Nanobody variants against a Tritrichomonadida GNAT family acetyltransferase

Target, a GNAT family acetyltransferase from Tritrichomonadida (possibly a single domain): MSAAKDPVSFGPVDKSTVGLLKIIHRELLPVHYTENIYELIKQGQQAKGELAFYNNDTAVGEICYRLEDVDGVKKLYIMTLGVLTTYQRMGIATKLVNHALENANDATEVYLHVHVENEKAMKFYEKLGFKKGDLIEKYYKSLENGNAYVFSRPIKVE

Starting nanobody binder, numbered sequentially along the chain: QVQLVESGGGLVQPGGSLRLSCAASGFNIAFYAMGWYRQAPGKQRELVARFIEFESPEYADSVKGRFTISGDNAKNTVYLQMNSLKPEDTAVYYCNALELGPGPGPDGPEYWGQGTQVTVSS

Co-folded model of the target and the binder:
């Protein structure tokens, strides 16, 4: 079952791999999660993480997400999504989103916030069927322009 | 819709106790720095206690040893146990939630409750 045509594999964030997640976040994110958030992801109950590996060796991408129950509506919230620059344009980010959706249980919607200036992210999520929703003013309180859009998509098409 | 609903305030004699509750809806408190602030008439709002899951709570010096903050994830509620109350603890107490970063940004939104009055008077 050696599949040379897809060199990308996936595994969960847990005690043994949370360090790899931190390395990717340090490379890609302008800010850092506090240790309590990494503890939540490591435990895998209230938050979950998935890593993408190239050639079953190098961790090259991540998605972190949580399952929410908002007024009886079950939703999946994407906390972070990132792929190391060298490994972009190989469909890894799309596969990571699909892995999160496969773990969505009975959630009927996936959503996230995207900064109004992040056109690359907005185009990516639109191509995945997300729709730009409400503008949330001053969502990021520490930024001069902290506005964000909600992006959302149904998980099942009926 | 995010809501923070405080309860448990009231009138109490010096040396008495009260327990404040802050029931959160619309978000999971595990991902937030949950706090209690207070504001006495004519004074600035001040931090009383801060709770972050898996971290030691933080307290204002004036309440250390008398107040205890705790969280109950199953009820999505944060509590402030206030013992040995003094007249200077008289204030409106506000629940606060600040989403812990990164995000996709340095920090997320901040929410406030409507407040609950605590009056310590003989």
């Amino acid at each position: 079952m050696s599949a040379a045509k897809d060199p990308v594999s996936f595994g969960p964030v847990d005690k043994s791999t949370v360090g790899l997640l931190k390395i990717i976040h340090r490379e890609l994110l302008p800010v850092h999660y506090t240790e309590n958030i990494y503890e939540l992801i490591k435990q895998g109950q209230q938050a979950k993480g998935e890593l993408a590996f190239y050639n079953n060796d190098t961790a090259v991408g991540e998605i972190c997400y949580r399952l929410e129950d908002v007024d009886g509506v079950k939703k999946l919230y994407i906390m972070t999504l990132g792929v190391l620059t060298t490994y972009q344009r190989m469909g890894i980010a799309t596969k990571l989103v699909n892995h999160a959706l496969e773990n969505a249980n009975d959630a009927t919607e996936v959503y996230l916030h995207v900064h109004v200036e992040n056109e690359k992210a907005m185009k990516f999520y639109e191509k995945l069927g997300f729709k730009k929703g409400d503008l949330i003013e001053k969502y990021y309180k520490s930024l001069e322009n902290g506005n964000a859009y909600v992006f959302s998509r149904p998980i099942k098409v009926e | 819709q995010v809501q923070l609903v405080e309860s448990g305030g009231g009138l109490v004699q010096p040396g008495g106790s009260l327990r404040l509750s802050c029931a959160a809806s619309g978000f999971n408190i595990a991902f937030y720095a949950m706090g209690w602030y207070r504001q006495a008439p004519g004074k600035q709002r001040e931090l009383v206690a801060r709770f972050i899951e898996f971290e030691s709570p933080e307290y204002a010096d004036s309440v250390k040893g008398r107040f205890t903050i705790s969280g109950d994830n199953a009820k999505n509620t944060v509590y402030l146990q206030m013992n040995s109350l003094k007249p200077e603890d008289t204030a409106v107490y506000y629940c606060n939630a600040l989403e812990l970063g990164p995000g996709p940004g340095p920090d997320g939104p901040e929410y406030w409750g409507q407040g609950t009055q605590v009056t310590v008077s003989s």

All structures and binding effects here are computed predictions, not experimental measurements.

1. In simulations of the complex, the variant with F31I in CDR1 and L100R in CDR3 was predicted to bind less favorably than the starting design, which stayed the current lead. The binder's Phe31 had rested against the target's Ile37, Leu40, Gln46, Ala47, Arg66 and Met79, and its Leu100 against target Ile37. The variant could not be placed reliably, so its contacts were unknown. Losing the ring and putting a charge beside a nonpolar residue could each have been costly.

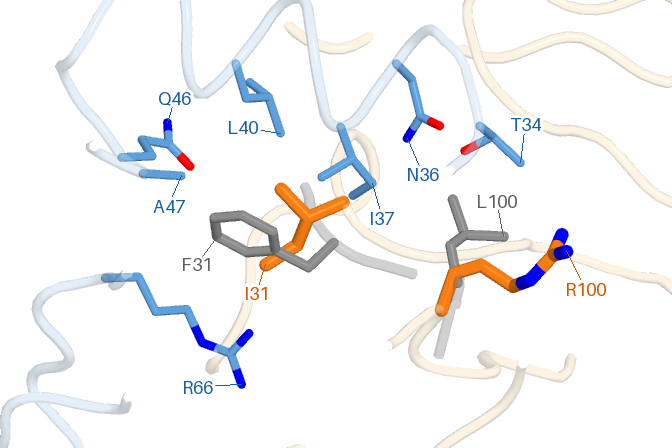
Edits F31I and L100R near target Ile37, Leu40, Gln46 and Arg66, with old side chains in gray, new ones in orange and target residues in blue. In every panel, a dashed line is a polar contact in that particular model; only those that persist from model to model count as bonds in the text.

2. Once the binder acquired P106Y and D107R in CDR3, the complex was predicted to be more stable, and this variant became the current lead. The binder's Pro106 had only grazed the target, whereas Tyr106 formed a backbone-to-backbone hydrogen bond with target Lys141. Arg107 gave up the hydrogen bonds from Asp107 to target Ser142 and lay against target Tyr139. The binder's Gly108 gained backbone hydrogen bonds to Tyr139 and Lys141, while its Pro109 and Glu110 lost their packing there. Removing proline frees a backbone NH and may have helped the loops pair, but neither edit was tested alone.

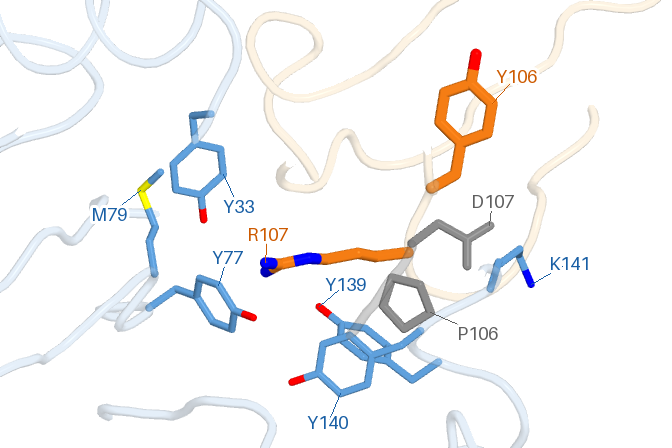
Edits D107R and P106Y near target Tyr139, Tyr140 and Lys141, with the old binder laid onto the new pose.

3. With A30R in CDR1, affinity for the target was estimated to be close to that of the current lead, and the edit was not kept. Like the alanine, the binder's Arg30 leaned on Leu40 in a target helix, and it also reached target Gln43 with a hydrogen bond. The neighboring binder residue Phe31 lost contact with target Met79. The gain and loss may have cancelled, or the new bond may have been worth little in competition with water.

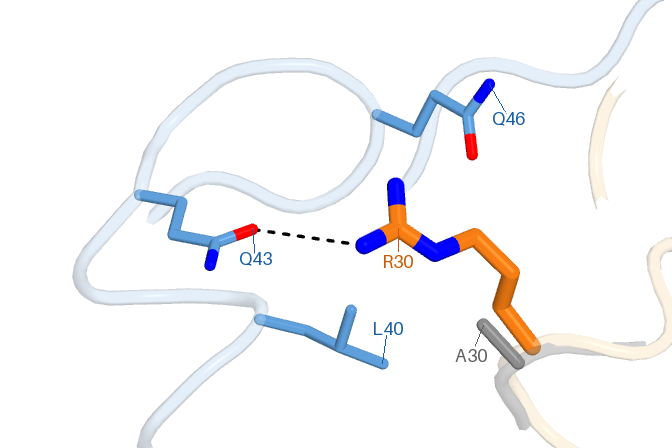
Edit A30R with target Leu40, Gln43 and Gln46.

4. Given E99D in CDR3, the model expected greatly improved binding, and the variant became the current lead. The binder's Asp99 kept the salt bridge to Arg66, on a target strand, but lost the hydrogen bond that Glu99 had made to target Tyr139. The pose shifted: the backbone of binder Gly101 now bonded to Arg66, and binder Pro102 traded packing on target Tyr33 for a backbone hydrogen bond to it and packing on Tyr139. The binder's Gln1 lost a hydrogen bond to target Asp71. Being one methylene shorter, aspartate probably let CDR3 seat more snugly while still pairing with the arginine.

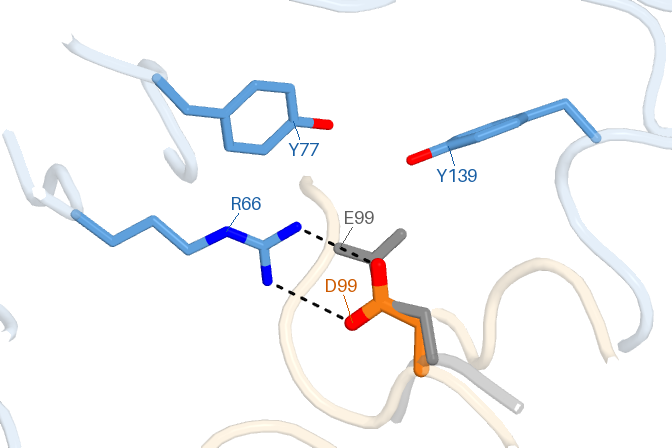
Edit E99D with target Arg66, Tyr77 and Tyr139.

5. The variant with N28T in CDR1 and I52T in CDR2 was computed to bind far less favorably than the current lead and was dropped. The binder's Asn28 had been hydrogen-bonded to target Gln46, and its Ile52 had sat against target Asn36. No trustworthy pose emerged for the variant. Threonine has less reach than asparagine and less nonpolar surface than isoleucine, so either contact might have suffered.

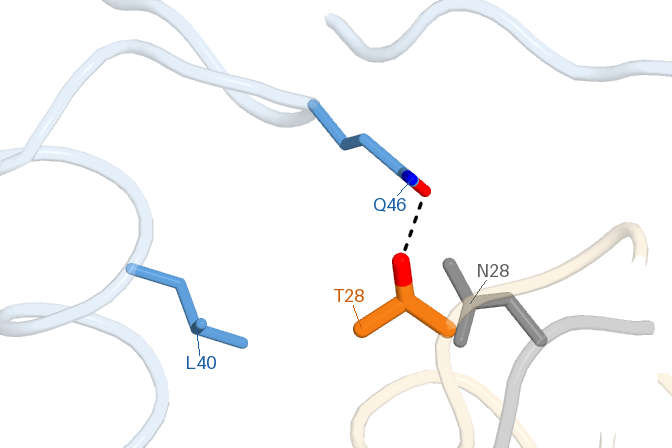
Edit N28T with target Leu40 and Gln46.

6. With D99E and R107Y in CDR3, the complex was predicted to be much less stable, so the current lead stood. The binder's Glu99 kept the salt bridge to target Arg66 and regained its hydrogen bond to target Tyr139, but the contacts that binder Gly101 and Pro102 had gained with aspartate disappeared. In the lead's shifted pose, binder Arg107 had made backbone hydrogen bonds to target Lys141 and Ser142 and rested on Ser142. Tyr107 retained only the link to Lys141. The reversal near position 99 supported the idea that acid length set the loop's seating, although R107Y may have shared the cost.

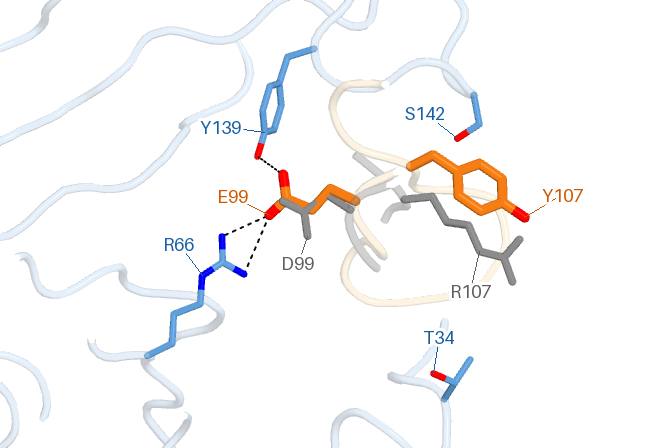
Edits R107Y and D99E with target Thr34, Arg66, Tyr139 and Ser142.

7. For Y32D in CDR1 together with R107L in CDR3, estimated affinity was far lower than that of the current lead, and neither edit was kept. The binder's Tyr32 had only brushed target Arg66, while its Arg107 had held the target loop at Lys141 and Ser142. An acid near Arg66 might have seemed complementary, but the variant had no dependable pose, and contacts could not show which edit was responsible.

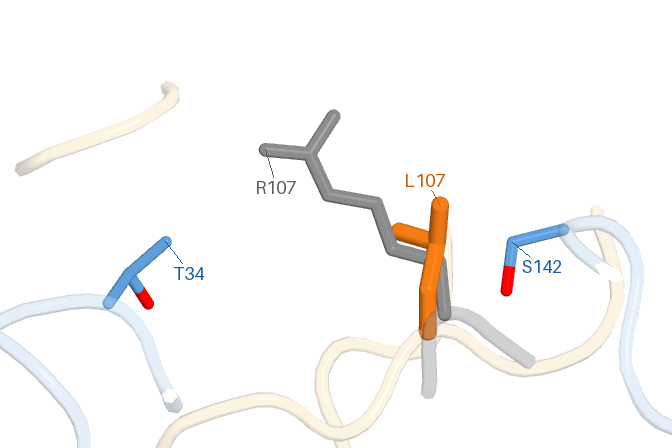
Edit R107L near target Thr34 and Ser142, with the variant laid onto the earlier design's pose.

8. Given N28T in CDR1 and G103D in CDR3, the model expected sharply diminished binding, and the current lead was retained. The binder's Thr28 only skimmed target Gln46, losing the hydrogen bond. Binder Gly103 had made backbone hydrogen bonds to the target's Met79 and Tyr140, but Asp103 hardly met either. The bond from binder Gly101 to target Arg66 also went, as did some packing by binder Phe54 and Tyr106, while binder Pro104 settled against target His32 and Tyr33. Glycine probably allowed a close approach that a charged side chain could not, though the effects of the two edits were not separated.

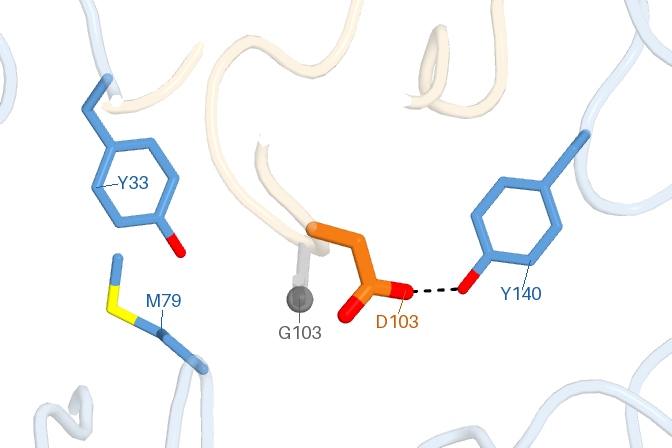
Edit G103D with target Tyr33, Met79 and Tyr140.

9. In simulations, the variant carrying only R107Y in CDR3 was predicted to bind less favorably than the current lead and was set aside. The binder's Tyr107 preserved the backbone hydrogen bonds to target Lys141 and Ser142 but no longer packed on Ser142. The flexible arginine may have fitted this loop better than a rigid ring. The predicted loss was smaller than in variant 6, suggesting that D99E had added to the cost there.

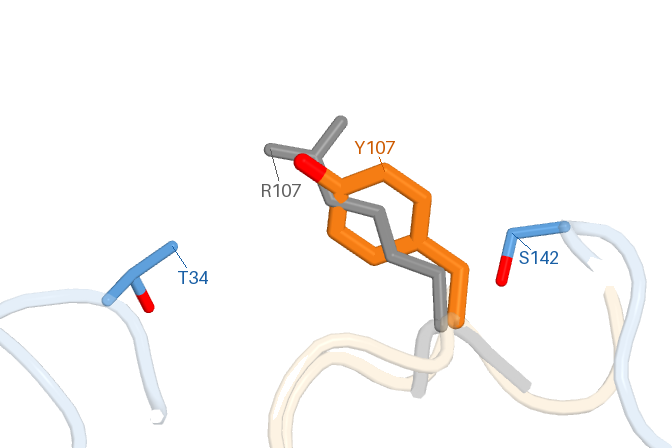
Edit R107Y with target Thr34 and Ser142.

10. When the binder took on N28F in CDR1 and G108I in CDR3, the modelled complex was much less stable, and the edits were discarded. The binder's Asn28 had bonded to target Gln46, and its Gly108 had lain in loose contact with target Tyr139, Tyr140 and Lys141. The variant's position on the target was uncertain. Phenylalanine cannot replace an amide's hydrogen bond, and a branched isoleucine may have restricted the CDR3 backbone, but neither explanation could be confirmed.

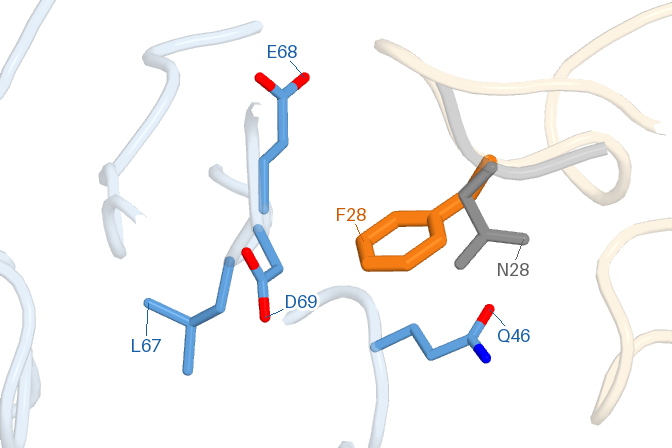
Edit N28F with target Gln46, Leu67, Glu68 and Asp69.

11. The variant with A30I in CDR1 and G101E in CDR3 had an estimated affinity far below that of the current lead and was not carried forward. The binder's Ile30 kept contact with target Leu40 and added Gln46. Its Glu101 lay against target Tyr77 and hydrogen-bonded to Tyr77 and Tyr139. However, the backbone hydrogen bonds from binder positions 101, 102 and 103 to target Arg66, Tyr33 and Met79, respectively, were lost, along with Pro102's packing on Tyr139. The new side chain at 101 seemed to have gained its contacts by displacing the loop, although A30I could not be ruled out.

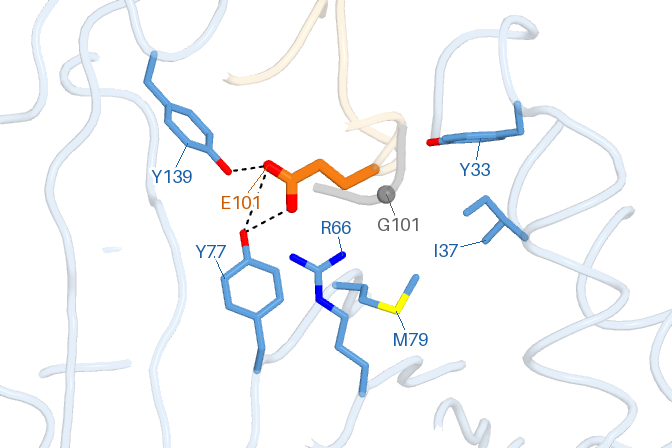
Edit G101E with target Tyr33, Arg66, Tyr77, Met79 and Tyr139.

12. Given P102I and G108Y in CDR3, the model expected much weaker binding, and the current lead was unchanged. The binder's Ile102 kept proline's contacts with target Tyr33 and Tyr139 and added packing on Tyr77, while its Tyr108 merely brushed target Lys141. Binder Gly103 lost its hydrogen bonds to target Met79 and Tyr140, binder Tyr106 left target Val31, and binder Pro104 moved against target Leu29, Val31 and Tyr33. Extra bulk at either edited position could have forced this rearrangement.

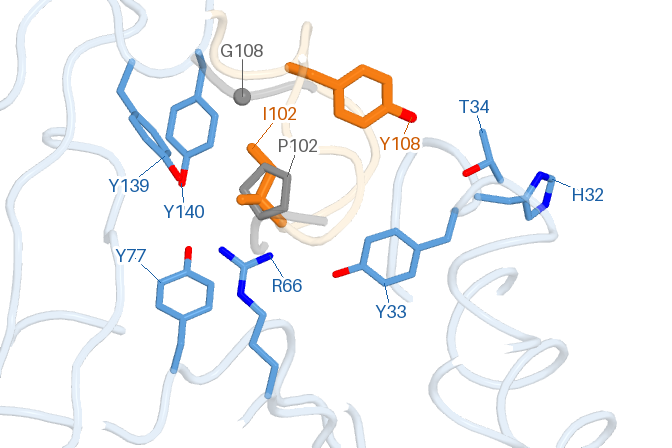
Edits P102I and G108Y with target Tyr33, Tyr77, Tyr139 and Tyr140.

13. In simulations, the variant with G26F in CDR1 and G101Q in CDR3 was predicted to bind far less favorably than the current lead and was rejected. The binder's Gly26 had grazed target Val70, but Phe26 found no lasting contact. Binder Gln101 rested on target Tyr33 and Tyr77, and the same backbone bonds to Arg66, Tyr33 and Met79 vanished as in variant 11. Since neutral and acidic replacements at 101 accompanied the same disruption, size was a likelier cause than charge, though each came with a second edit.

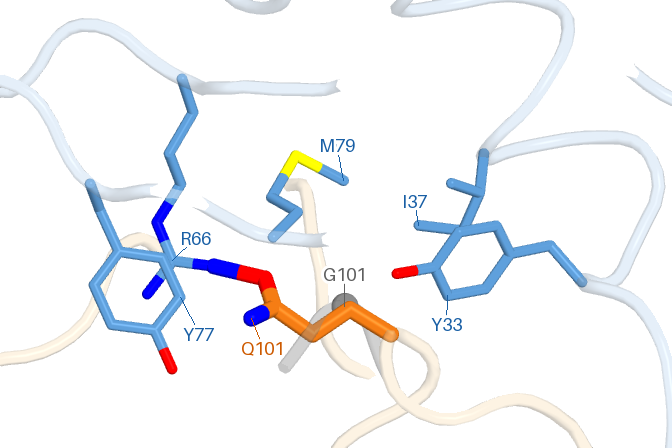
Edit G101Q with target Tyr33, Arg66, Tyr77 and Met79.

14. With N28G alone in CDR1, the complex was predicted to be less stable, and the current lead was kept. The binder's Gly28 lost the hydrogen bond to target Gln46 and made no persistent contact in its place. This isolated a contribution from asparagine, probably through pairing of its amide with the glutamine's. It also suggested that losing Asn28 had accounted for part of the predicted decline in variants 5, 8 and 10.

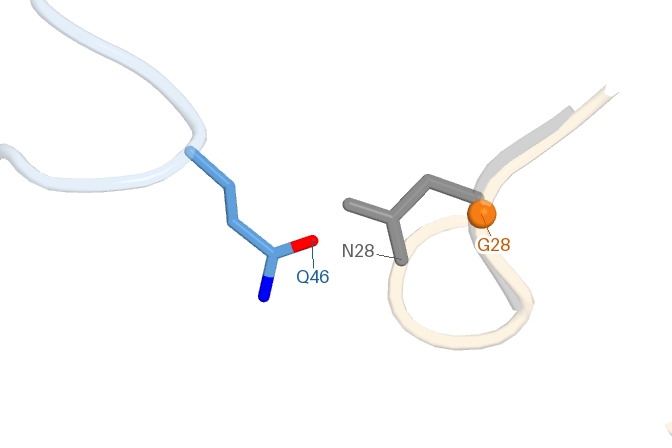
Edit N28G with target Gln46.

15. With G26L in CDR1 and P102V in CDR3, affinity was estimated to be higher than that of the current lead, and both edits were kept. The binder's Leu26 packed against Val70 on a target strand, which glycine had scarcely reached. Its Val102 preserved the backbone hydrogen bond to target Tyr33 and the packing on Tyr139, and added Tyr140. Binder Ala30 also gained a backbone hydrogen bond to target Asn36. Both aliphatic side chains appeared to add nonpolar contact without unseating CDR3, so neither could be credited alone.

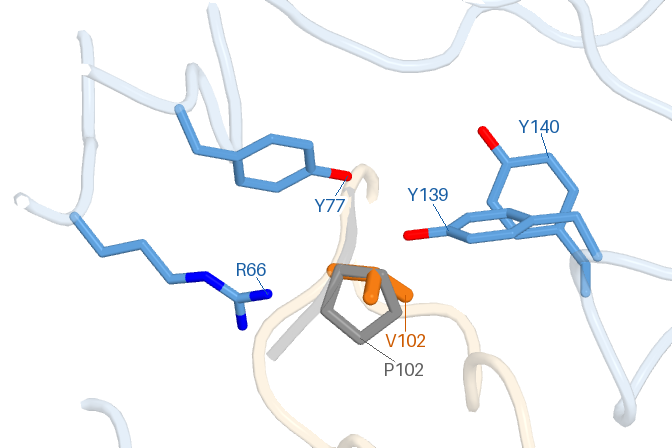
Edit P102V with target Arg66, Tyr77, Tyr139 and Tyr140.

Variant 15 was the best design overall, carrying G26L, E99D, P102V, P106Y and D107R. It had a confidently modelled interface and was predicted to bind far better than the starting nanobody.

Final sequence: QVQLVESGGGLVQPGGSLRLSCAASLFNIAFYAMGWYRQAPGKQRELVARFIEFESPEYADSVKGRFTISGDNAKNTVYLQMNSLKPEDTAVYYCNALDLGVGPGYRGPEYWGQGTQVTVSS

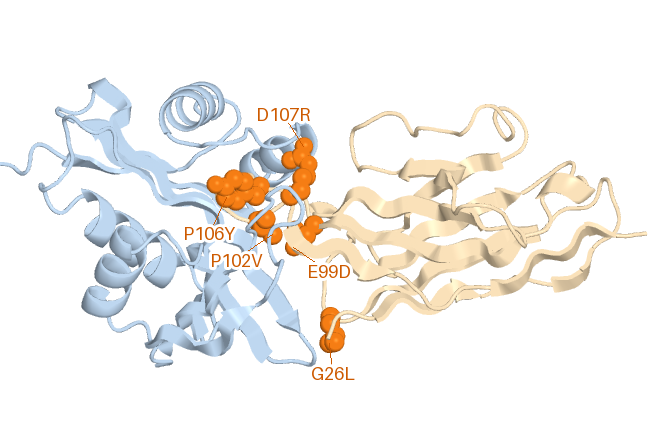
The whole final complex, with the target in pale blue, the binder in pale orange and side chains that differ from the start as orange spheres.

The predictions favored a binder whose CDR3 lay close against the target. The clearest preference was for a short acid, Asp99, paired with target Arg66. Glycines at binder positions 101 and 103 appeared to leave room for backbone hydrogen bonds to target Arg66, Met79 and Tyr140, with a compact nonpolar Val102 against target Tyr139 and Tyr140. Further along, the favored binder had an aromatic Tyr106 against target Pro30, Val31, Tyr140 and Leu143, and arginine rather than tyrosine at 107, beside target Lys141 and Ser142.

Elsewhere, the predictions favored the amide of binder Asn28 facing target Gln46. The best design also placed an aliphatic Leu26 on target Val70 and kept Phe31, Ile52, Phe54 and Leu100 against the target's helical surface from Asn36 to Leu40, though these were not tested individually. Binder position 30 tolerated arginine without a predicted gain. The models argued against lengthening the acid at 99, replacing Asn28 or, on the evidence of paired edits only, adding side chains at 101, 103 or 108. New side-chain contacts did not make up for losing the backbone hydrogen bonds of CDR3.